# Mutating a nanobody against the sulfur reduction protein DsrE

The target was the sulfur reduction protein DsrE from Acholeplasmataceae, possibly a single domain of it.

Target sequence: MKVLFHIDEISKWSLLSANIKNILKENPSLSVSVVANAEAVDLFATQISLEKNVTYFVCNNALTSRKIDKTKLVSNIEITPSGVYKILLLQEEGYKYIKP

Starting nanobody: QVQLVESGGGLVQAGGSLRLSCAASGFSISAFPMGWYRQAPGKEREFVAAIDPDGGNTYYADSVKGRFTISRDNAKNTVYLQMNSLKPEDTAVYYCAVGLLYRSTRELKAIYWGQGTQVTVSS

Predicted structure:
């Protein structure tokens, strides 16, 4: 079973992190992905802790428009050209969409 | 809705003290660095102090070092600025801010602002 979380507001980071922990507690074998776009991409240029065994996609269009230096992002993330298109592709792969 | 509400400002004589409070609602401050800025009449808004999410590190403008102390109480969702040995040049509107501390520059960038509280220091 595969779940996709979407974050587009900085203030939702704590809620997102809690939701990921809770769903993995219910089913530790879930495939969990996160897509960040809009203002939320800024989080990945800061000192945040990523959840283990979660794939994080960060929207390049948002990084560019917000003038974030891509060489200064946290490790263990994937930059995707368009966050909304990545959301579409993941849903085509059978991911269930959740926005906290 | 994200809100920051400052309180504790007022009129104080030079050499006196004030303690500012900033109550946050609509989000938890525990994941974010917090800061204080001030704006004197006819001047640009300037950095005063910042504090890491867990309170482990604090940062101060040179003009306030040794006189001002920033602190936070994450359980109360509140940030404080203790201002001692106040001078007339500390007269300003003081703003609480939620920030992001970018890894590369270690510069706090404010993303949400409070409405401000007036501090007036008389000679």
């Amino acid at each position: 079973m595969k779940v996709l979380f979407h974050i587009d507001e900085i203030s939702k980071w704590s809620l997102l992190s809690a939701n990921i922990k809770n769903i993995l507690k219910e089913n530790p074998s879930l495939s969990v992905s996160v897509v960040a776009n809009a203002e939320a991409v800024d989080l990945f240029a800061t000192q945040i802790s990523l959840e283990k065994n979660v794939t994080y996609f960060v929207c390049n269009n948002a990084l560019t428009s917000r003038k974030i230096d891509k060489t200064k992002l946290v490790s263990n993330i994937e930059i995707t050209p368009s966050g909304v298109y990545k959301i579409l592709l993941l849903q085509e792969e059978g991911y269930k969409y959740i926005k906290p | 809705q994200v809100q920051l509400v400052e309180s504790g400002g007022g009129l104080v004589q030079a050499g006196g003290s004030l303690r500012l409070s900033c109550a946050a609602s609509g989000f938890s401050i525990s994941a974010f660095p917090m800061g204080w800025y001030r704006q004197a009449p006819g001047k640009e808004r300037e950095f005063v102090a910042a504090i890491d999410p867990d309170g482990g590190n604090t940062y101060y403008a040179d003009s306030v070092k040794g006189r001002f102390t920033i602190s936070r109480d994450n359980a109360k969702n509140t940030v404080y600025l203790q201002m001692n040995s106040l001078k007339p040049e500390d007269t300003a509107v003081y703003y609480c801010a939620v920030g992001l501390l970018y890894r590369s520059t270690r510069e706090l960038k404010a993303i949400y602002w409070g409405q401000g509280t007036q501090v007036t220091v008389s000679s």

Every structure and outcome here was computed, and none was measured. Residues are numbered sequentially along each chain, without an antibody numbering scheme.

The starting nanobody met the target mostly through CDR3. Its Leu100 and Ile111, along with Phe32 of CDR1, gathered around the target's helical Ile10. Its Tyr102 and Tyr112 hydrogen-bonded to the target's Asp42 and Glu39, respectively. Nanobody Arg103 made a backbone-to-backbone hydrogen bond with target Ala45, and nanobody Ser104 rested against target Lys72.

Each trial mutated the best design so far, called the template. All mutations were in the nanobody.

## Trial 1: Leu101 to Arg

With Leu101 to Arg, predicted association with the target improved. This CDR3 leucine had only grazed the target's Ala45, Thr46 and Gln47, and arginine grazed just the last two. A charged side chain may suit such a peripheral position, but the contacts did not explain the gain. Arg101 joined the template.

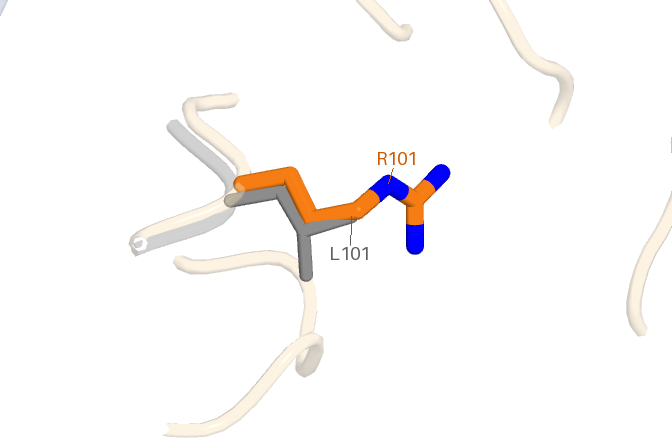
Leu101 to Arg, with the old side chain gray and the new one orange; target residues, blue in the close-ups, are too distant to be drawn here. In every panel, a dashed line is a polar contact in that particular model; the discussion ignores those that don't recur across predictions.

## Trial 2: Tyr102 to His

Introduced into the template, Tyr102 to His produced a large loss in predicted binding. The tyrosine had hydrogen-bonded to the target's Asp42 and lain against Ala45, whereas the variant could not be placed reliably. Histidine can donate a hydrogen bond too, but perhaps lacked the reach. Tyr102 stayed.

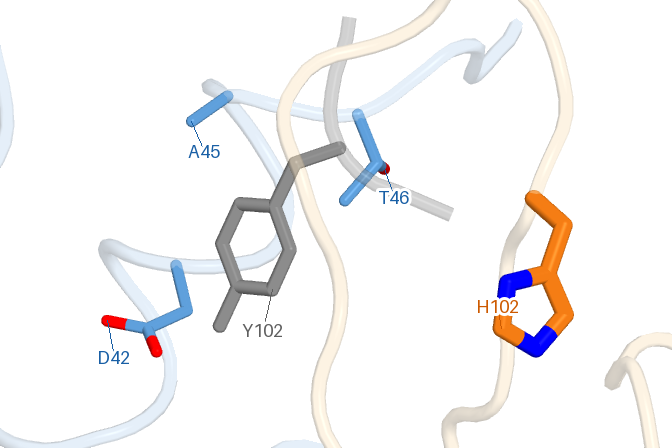
Tyr102 to His, overlaid on the template's pose, near target Asp42, Ala45 and Thr46.

## Trial 3: Phe32 to Gly

Once Phe32 to Gly was made, the template remained by far the better predicted binder. The CDR1 ring had covered the target's Ile10, and without it no dependable pose emerged. Glycine probably both uncovered that hydrophobic side chain and loosened the loop. Phe32 was kept.

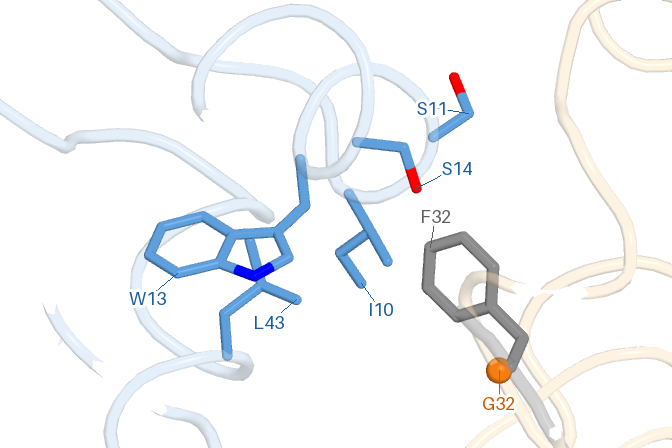
Phe32 to Gly, overlaid on the template's pose, near target Ile10, Ser11 and Trp13.

## Trial 4: Phe27 to Arg

Relative to the template, Phe27 to Arg strongly disfavored complex formation in the model. Phenylalanine had leaned on the target's Ser11, while the variant's placement was uncertain. An aromatic residue here often helps brace CDR1, which a flexible, charged arginine may have failed to do. The mutation was dropped.

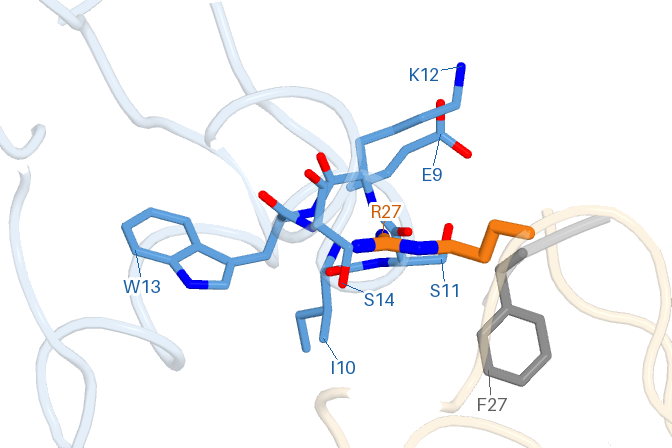
Phe27 to Arg, overlaid on the template's pose, beside the target stretch from Glu9 to Ser14.

## Trial 5: Ser30 to Asp and Tyr102 to Ser

With Ser30 to Asp and Tyr102 to Ser, predicted association deteriorated sharply. Ser30 of CDR1 had only brushed the target's Ser14, whereas Tyr102 had bonded to Asp42. No reliable pose remained. Losing the ring and its reach was the likelier cause, though Asp30 was never tested alone. Neither mutation was kept.

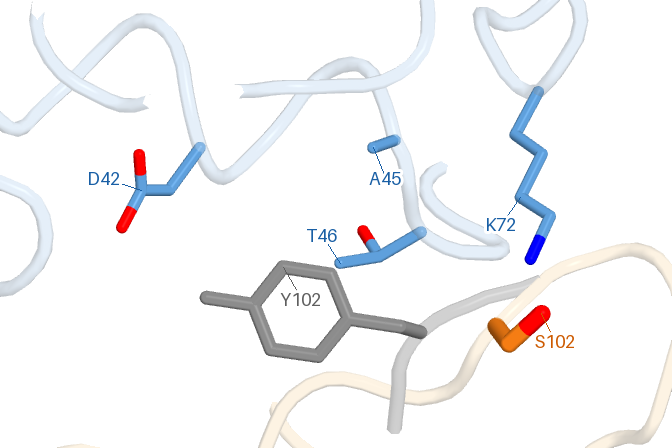
Tyr102 to Ser, near target Asp42, Ala45, Thr46 and Lys72.

## Trial 6: Tyr102 to Trp

Placed in the template, Tyr102 to Trp produced a loss in computed binding, milder than that with histidine. The variant still could not be positioned with confidence. Tryptophan offers a broad ring, but its hydrogen-bond donor sits differently and may have served the target's Asp42 poorly. Tyrosine remained.

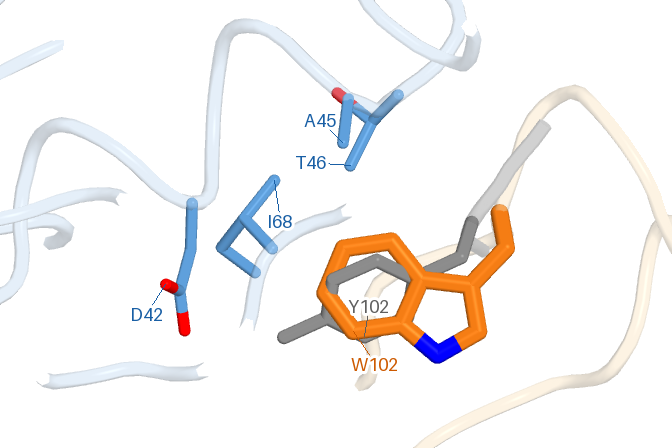
Tyr102 to Trp, near target Asp42, Ala45, Thr46 and Ile68.

## Trial 7: Ile111 to Leu

When Ile111 to Leu went ahead, the template was predicted to be much the better binder. Isoleucine had nestled against the target's Ile10, and leucine gave no trustworthy pose. The two are equal in size, so shape may have mattered: isoleucine branches at the beta carbon, leucine one carbon farther out. The template was unchanged.

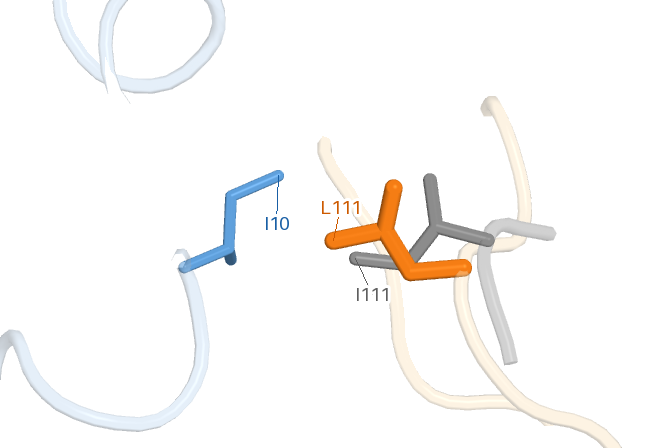
Ile111 to Leu, beside target Ile10.

## Trial 8: Leu100 to Ile and Tyr102 to Phe

Compared with the template, Leu100 to Ile with Tyr102 to Phe strongly disfavored the modelled complex. Leu100 had touched the target's Ile10 and Thr46, and the variant's pose was unresolved. Phenylalanine lacks the hydroxyl that had bonded to Asp42, and isoleucine may have fitted less well, so either could have been responsible. Both were discarded.

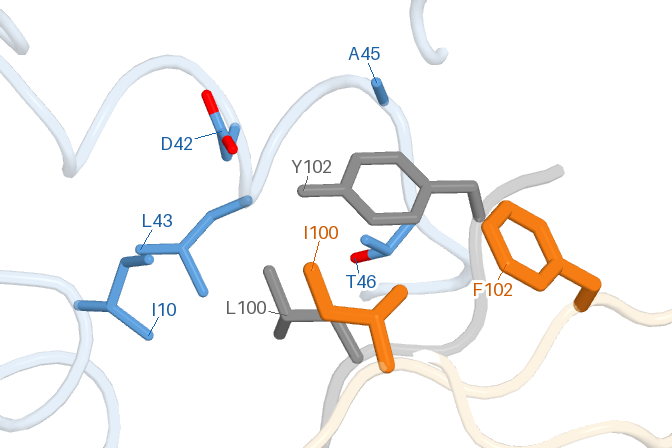
Leu100 to Ile and Tyr102 to Phe, overlaid on the template's pose, near target Ile10, Asp42 and Thr46.

## Trial 9: Ser28 to Asp and Tyr112 to Glu

With Ser28 to Asp and Tyr112 to Glu, predicted association fell steeply. Ser28 of CDR1 had skimmed the target's Ser14, while Tyr112 had contacted Ser11 and hydrogen-bonded to Glu39. The variant had no clear placement. Replacing a donor with a carboxylate beside Glu39 plausibly caused repulsion, although the mutations were not separated. Neither was retained.

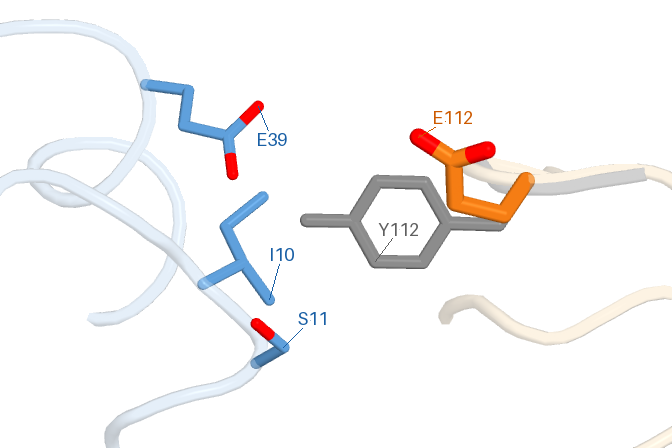
Tyr112 to Glu, overlaid on the template's pose, near target Ile10, Ser11 and Glu39.

## Trial 10: Arg103 to Ser and Ser104 to Glu

Introduced together, Arg103 to Ser and Ser104 to Glu produced a large loss in predicted binding. Arg103 had lain along the target's Ala45 and Thr46, hydrogen-bonding to Gln47 and the backbones of Ala45 and Lys72. Ser104 had also touched Lys72. No firm pose emerged, so any attraction between glutamate and that lysine could not be judged. Serine may have been too short at 103, but neither mutation was isolated. Both were dropped.

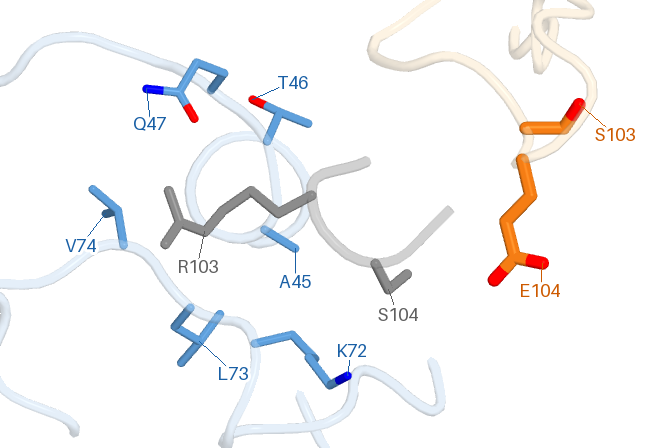
Arg103 to Ser and Ser104 to Glu, overlaid on the template's pose, near target Ala45, Thr46, Gln47 and Lys72.

## Trial 11: Ala31 to Phe and Arg103 to Met

Once Ala31 to Phe and Arg103 to Met were made, the template was outperformed in predicted binding. Ala31 of CDR1 had scarcely reached the target's Ser14, whereas phenylalanine pressed against both Ser14 and Trp13. Methionine gave up arginine's hydrogen bonds to Gln47 and Lys72, but kept the backbone bond to Ala45 and lay along Thr46, Gln47 and Leu73. Nanobody Leu100 also gained contact with Asp42. Added nonpolar contact may have outweighed the lost bonds, though neither mutation could be credited alone. Both joined the template.

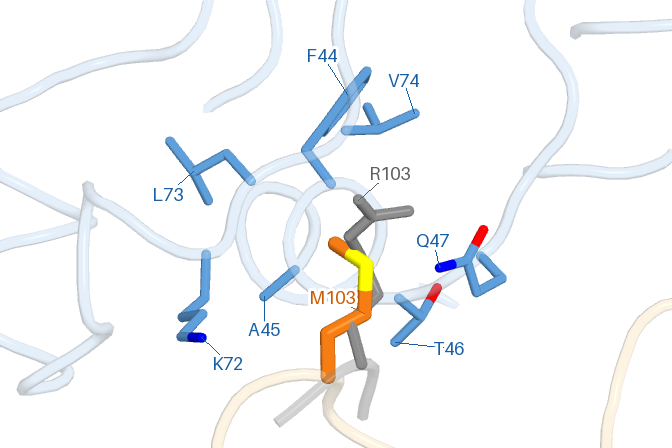
Arg103 to Met, near target Ala45, Thr46, Gln47 and Leu73.

## Trial 12: Ser104 to Pro and Ile111 to Val

Relative to the template, Ser104 to Pro with Ile111 to Val strongly disfavored the predicted complex. The original residues had touched the target's Lys72 and Ile10, respectively, and the variant could not be placed securely. Proline restricts the backbone and valine removes a methyl group, but the contacts did not reveal why this combination fared badly. It was not adopted.

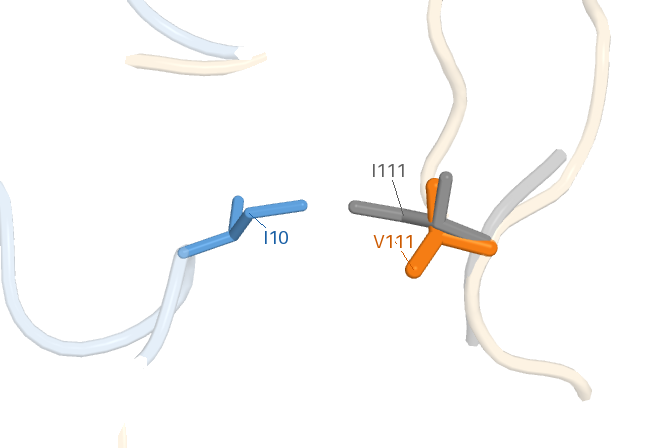
Ile111 to Val, overlaid on the template's pose, beside target Ile10.

## Trial 13: Gly99 to Leu and Ser104 to Pro

With Gly99 to Leu and Ser104 to Pro, modelled association improved. Neither glycine nor leucine at 99 made steady contact with the target, and proline touched Lys72 as serine had. Nanobody Tyr112 gained packing against Glu39, while Met103 lost its packing against Ala45 and Leu73. Both mutations reduce backbone freedom, so together they may have settled CDR3 into a suitable shape. Both were carried forward.

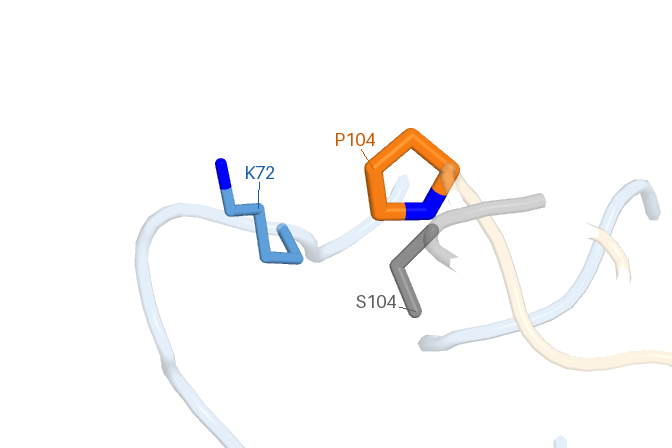
Ser104 to Pro, with the previous nanobody overlaid on the new pose, beside target Lys72.

## Trial 14: Leu100 to Asp

Introduced into the template, Leu100 to Asp produced a large loss in computed binding. Leucine had sat against the target's Ile10, Asp42 and Thr46, and the variant lacked a credible pose. A carboxylate between a hydrophobic side chain and another acid would probably be both poorly solvated and repelled. Leu100 stayed.

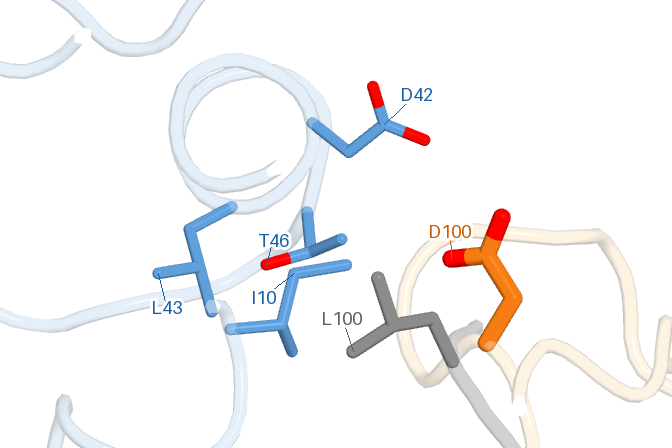
Leu100 to Asp, overlaid on the template's pose, near target Ile10, Asp42, Leu43 and Thr46.

## Trial 15: Ile111 to Val

When Ile111 to Val went ahead alone, the variant surpassed the template in predicted binding. Valine kept the contact with the target's Ile10, and nanobody Tyr112 now reached that residue too. The smaller side chain may have made room while preserving the beta branch. Val111 and Pro104 had fared badly together with Gly99 in trial 12, which suggested that Leu99 changed what the loop could accommodate. Val111 joined the template.

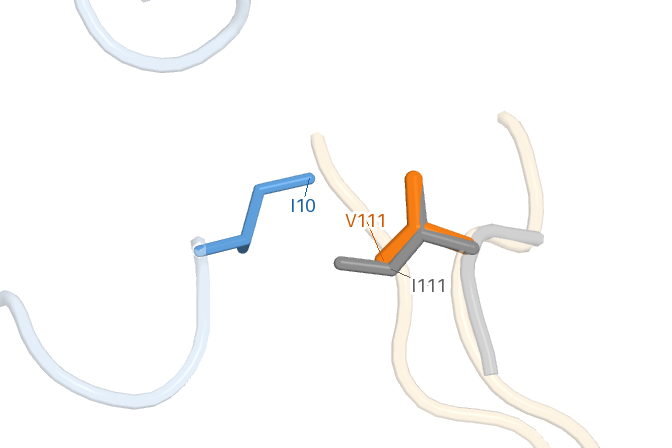
Ile111 to Val, beside target Ile10.

## Trial 16: Met103 to Tyr and Val111 to Tyr

Compared with the template, Met103 to Tyr with Val111 to Tyr strongly disfavored predicted complex formation. Tyr103 reproduced methionine's contacts with the target's Ala45, Thr46 and Gln47. Tyr111 still touched Ile10 and added a hydrogen bond to Asp42, but nanobody Tyr112 lost its bond to the Ile10 backbone. Bulk at 111 may have displaced its neighbor, though Tyr103 could also have contributed. Neither was kept.

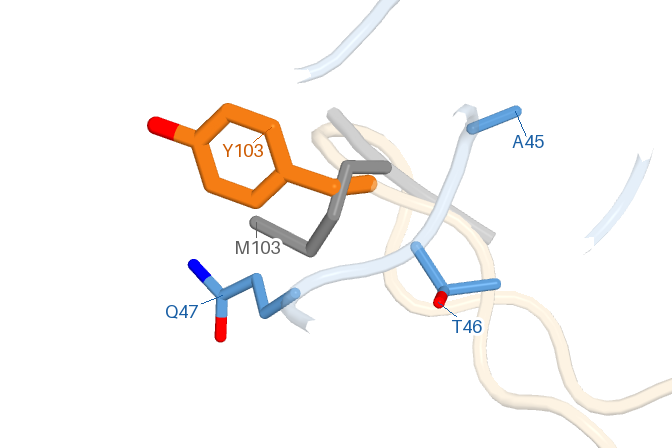
Met103 to Tyr, near target Ala45, Thr46 and Gln47.

## What the target wants from a binder

The best design came from trial 15 and carried Phe31, Leu99, Arg101, Met103, Pro104 and Val111. It had a confidently modelled interface and was predicted to bind far better than the starting nanobody.

Final nanobody: QVQLVESGGGLVQAGGSLRLSCAASGFSISFFPMGWYRQAPGKEREFVAAIDPDGGNTYYADSVKGRFTISRDNAKNTVYLQMNSLKPEDTAVYYCAVLLRYMPTRELKAVYWGQGTQVTVSS

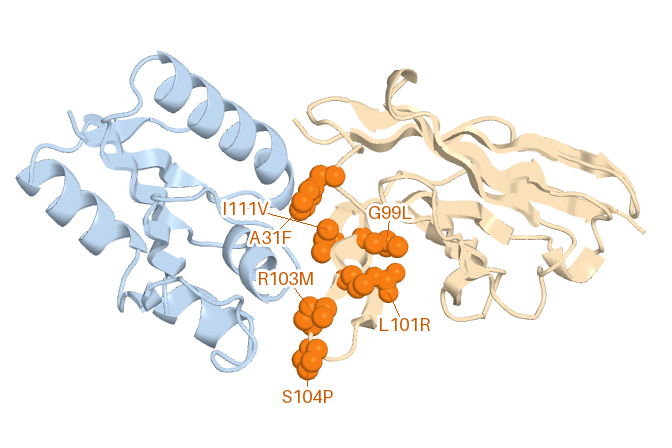
The final complex, with the target pale blue, the nanobody pale orange and the side chains that differ from the start as orange spheres.

The predictions favor hydrophobic cover for the target's Ile10, supplied by the nanobody's Phe32, Leu100 and a small, beta-branched residue at 111. They favor tyrosines at nanobody positions 102 and 112 as hydrogen-bond donors to the target's Asp42 and Glu39, with Tyr112 also bonding to the backbone at Ile10 and Ser11.

Around this core, the models favor aromatic CDR1 residues, with Phe27 against target Ser11 and Phe31 against Trp13 and Ile48. Nanobody position 103 appears to suit a long, flexible side chain along the target's Thr46 and Gln47, with its backbone bonded to Ala45. Arg101 at the edge and the loop-restraining pair Leu99 and Pro104 are also favored.

The predictions argue against stripping the rings from nanobody positions 27 and 32, replacing Tyr102, placing acids near the target's Asp42 or Glu39, and putting leucine or, less certainly, tyrosine at 111. They also suggest that CDR3 mutations depend on one another, so a mutation rejected in one template can deserve a trial in another.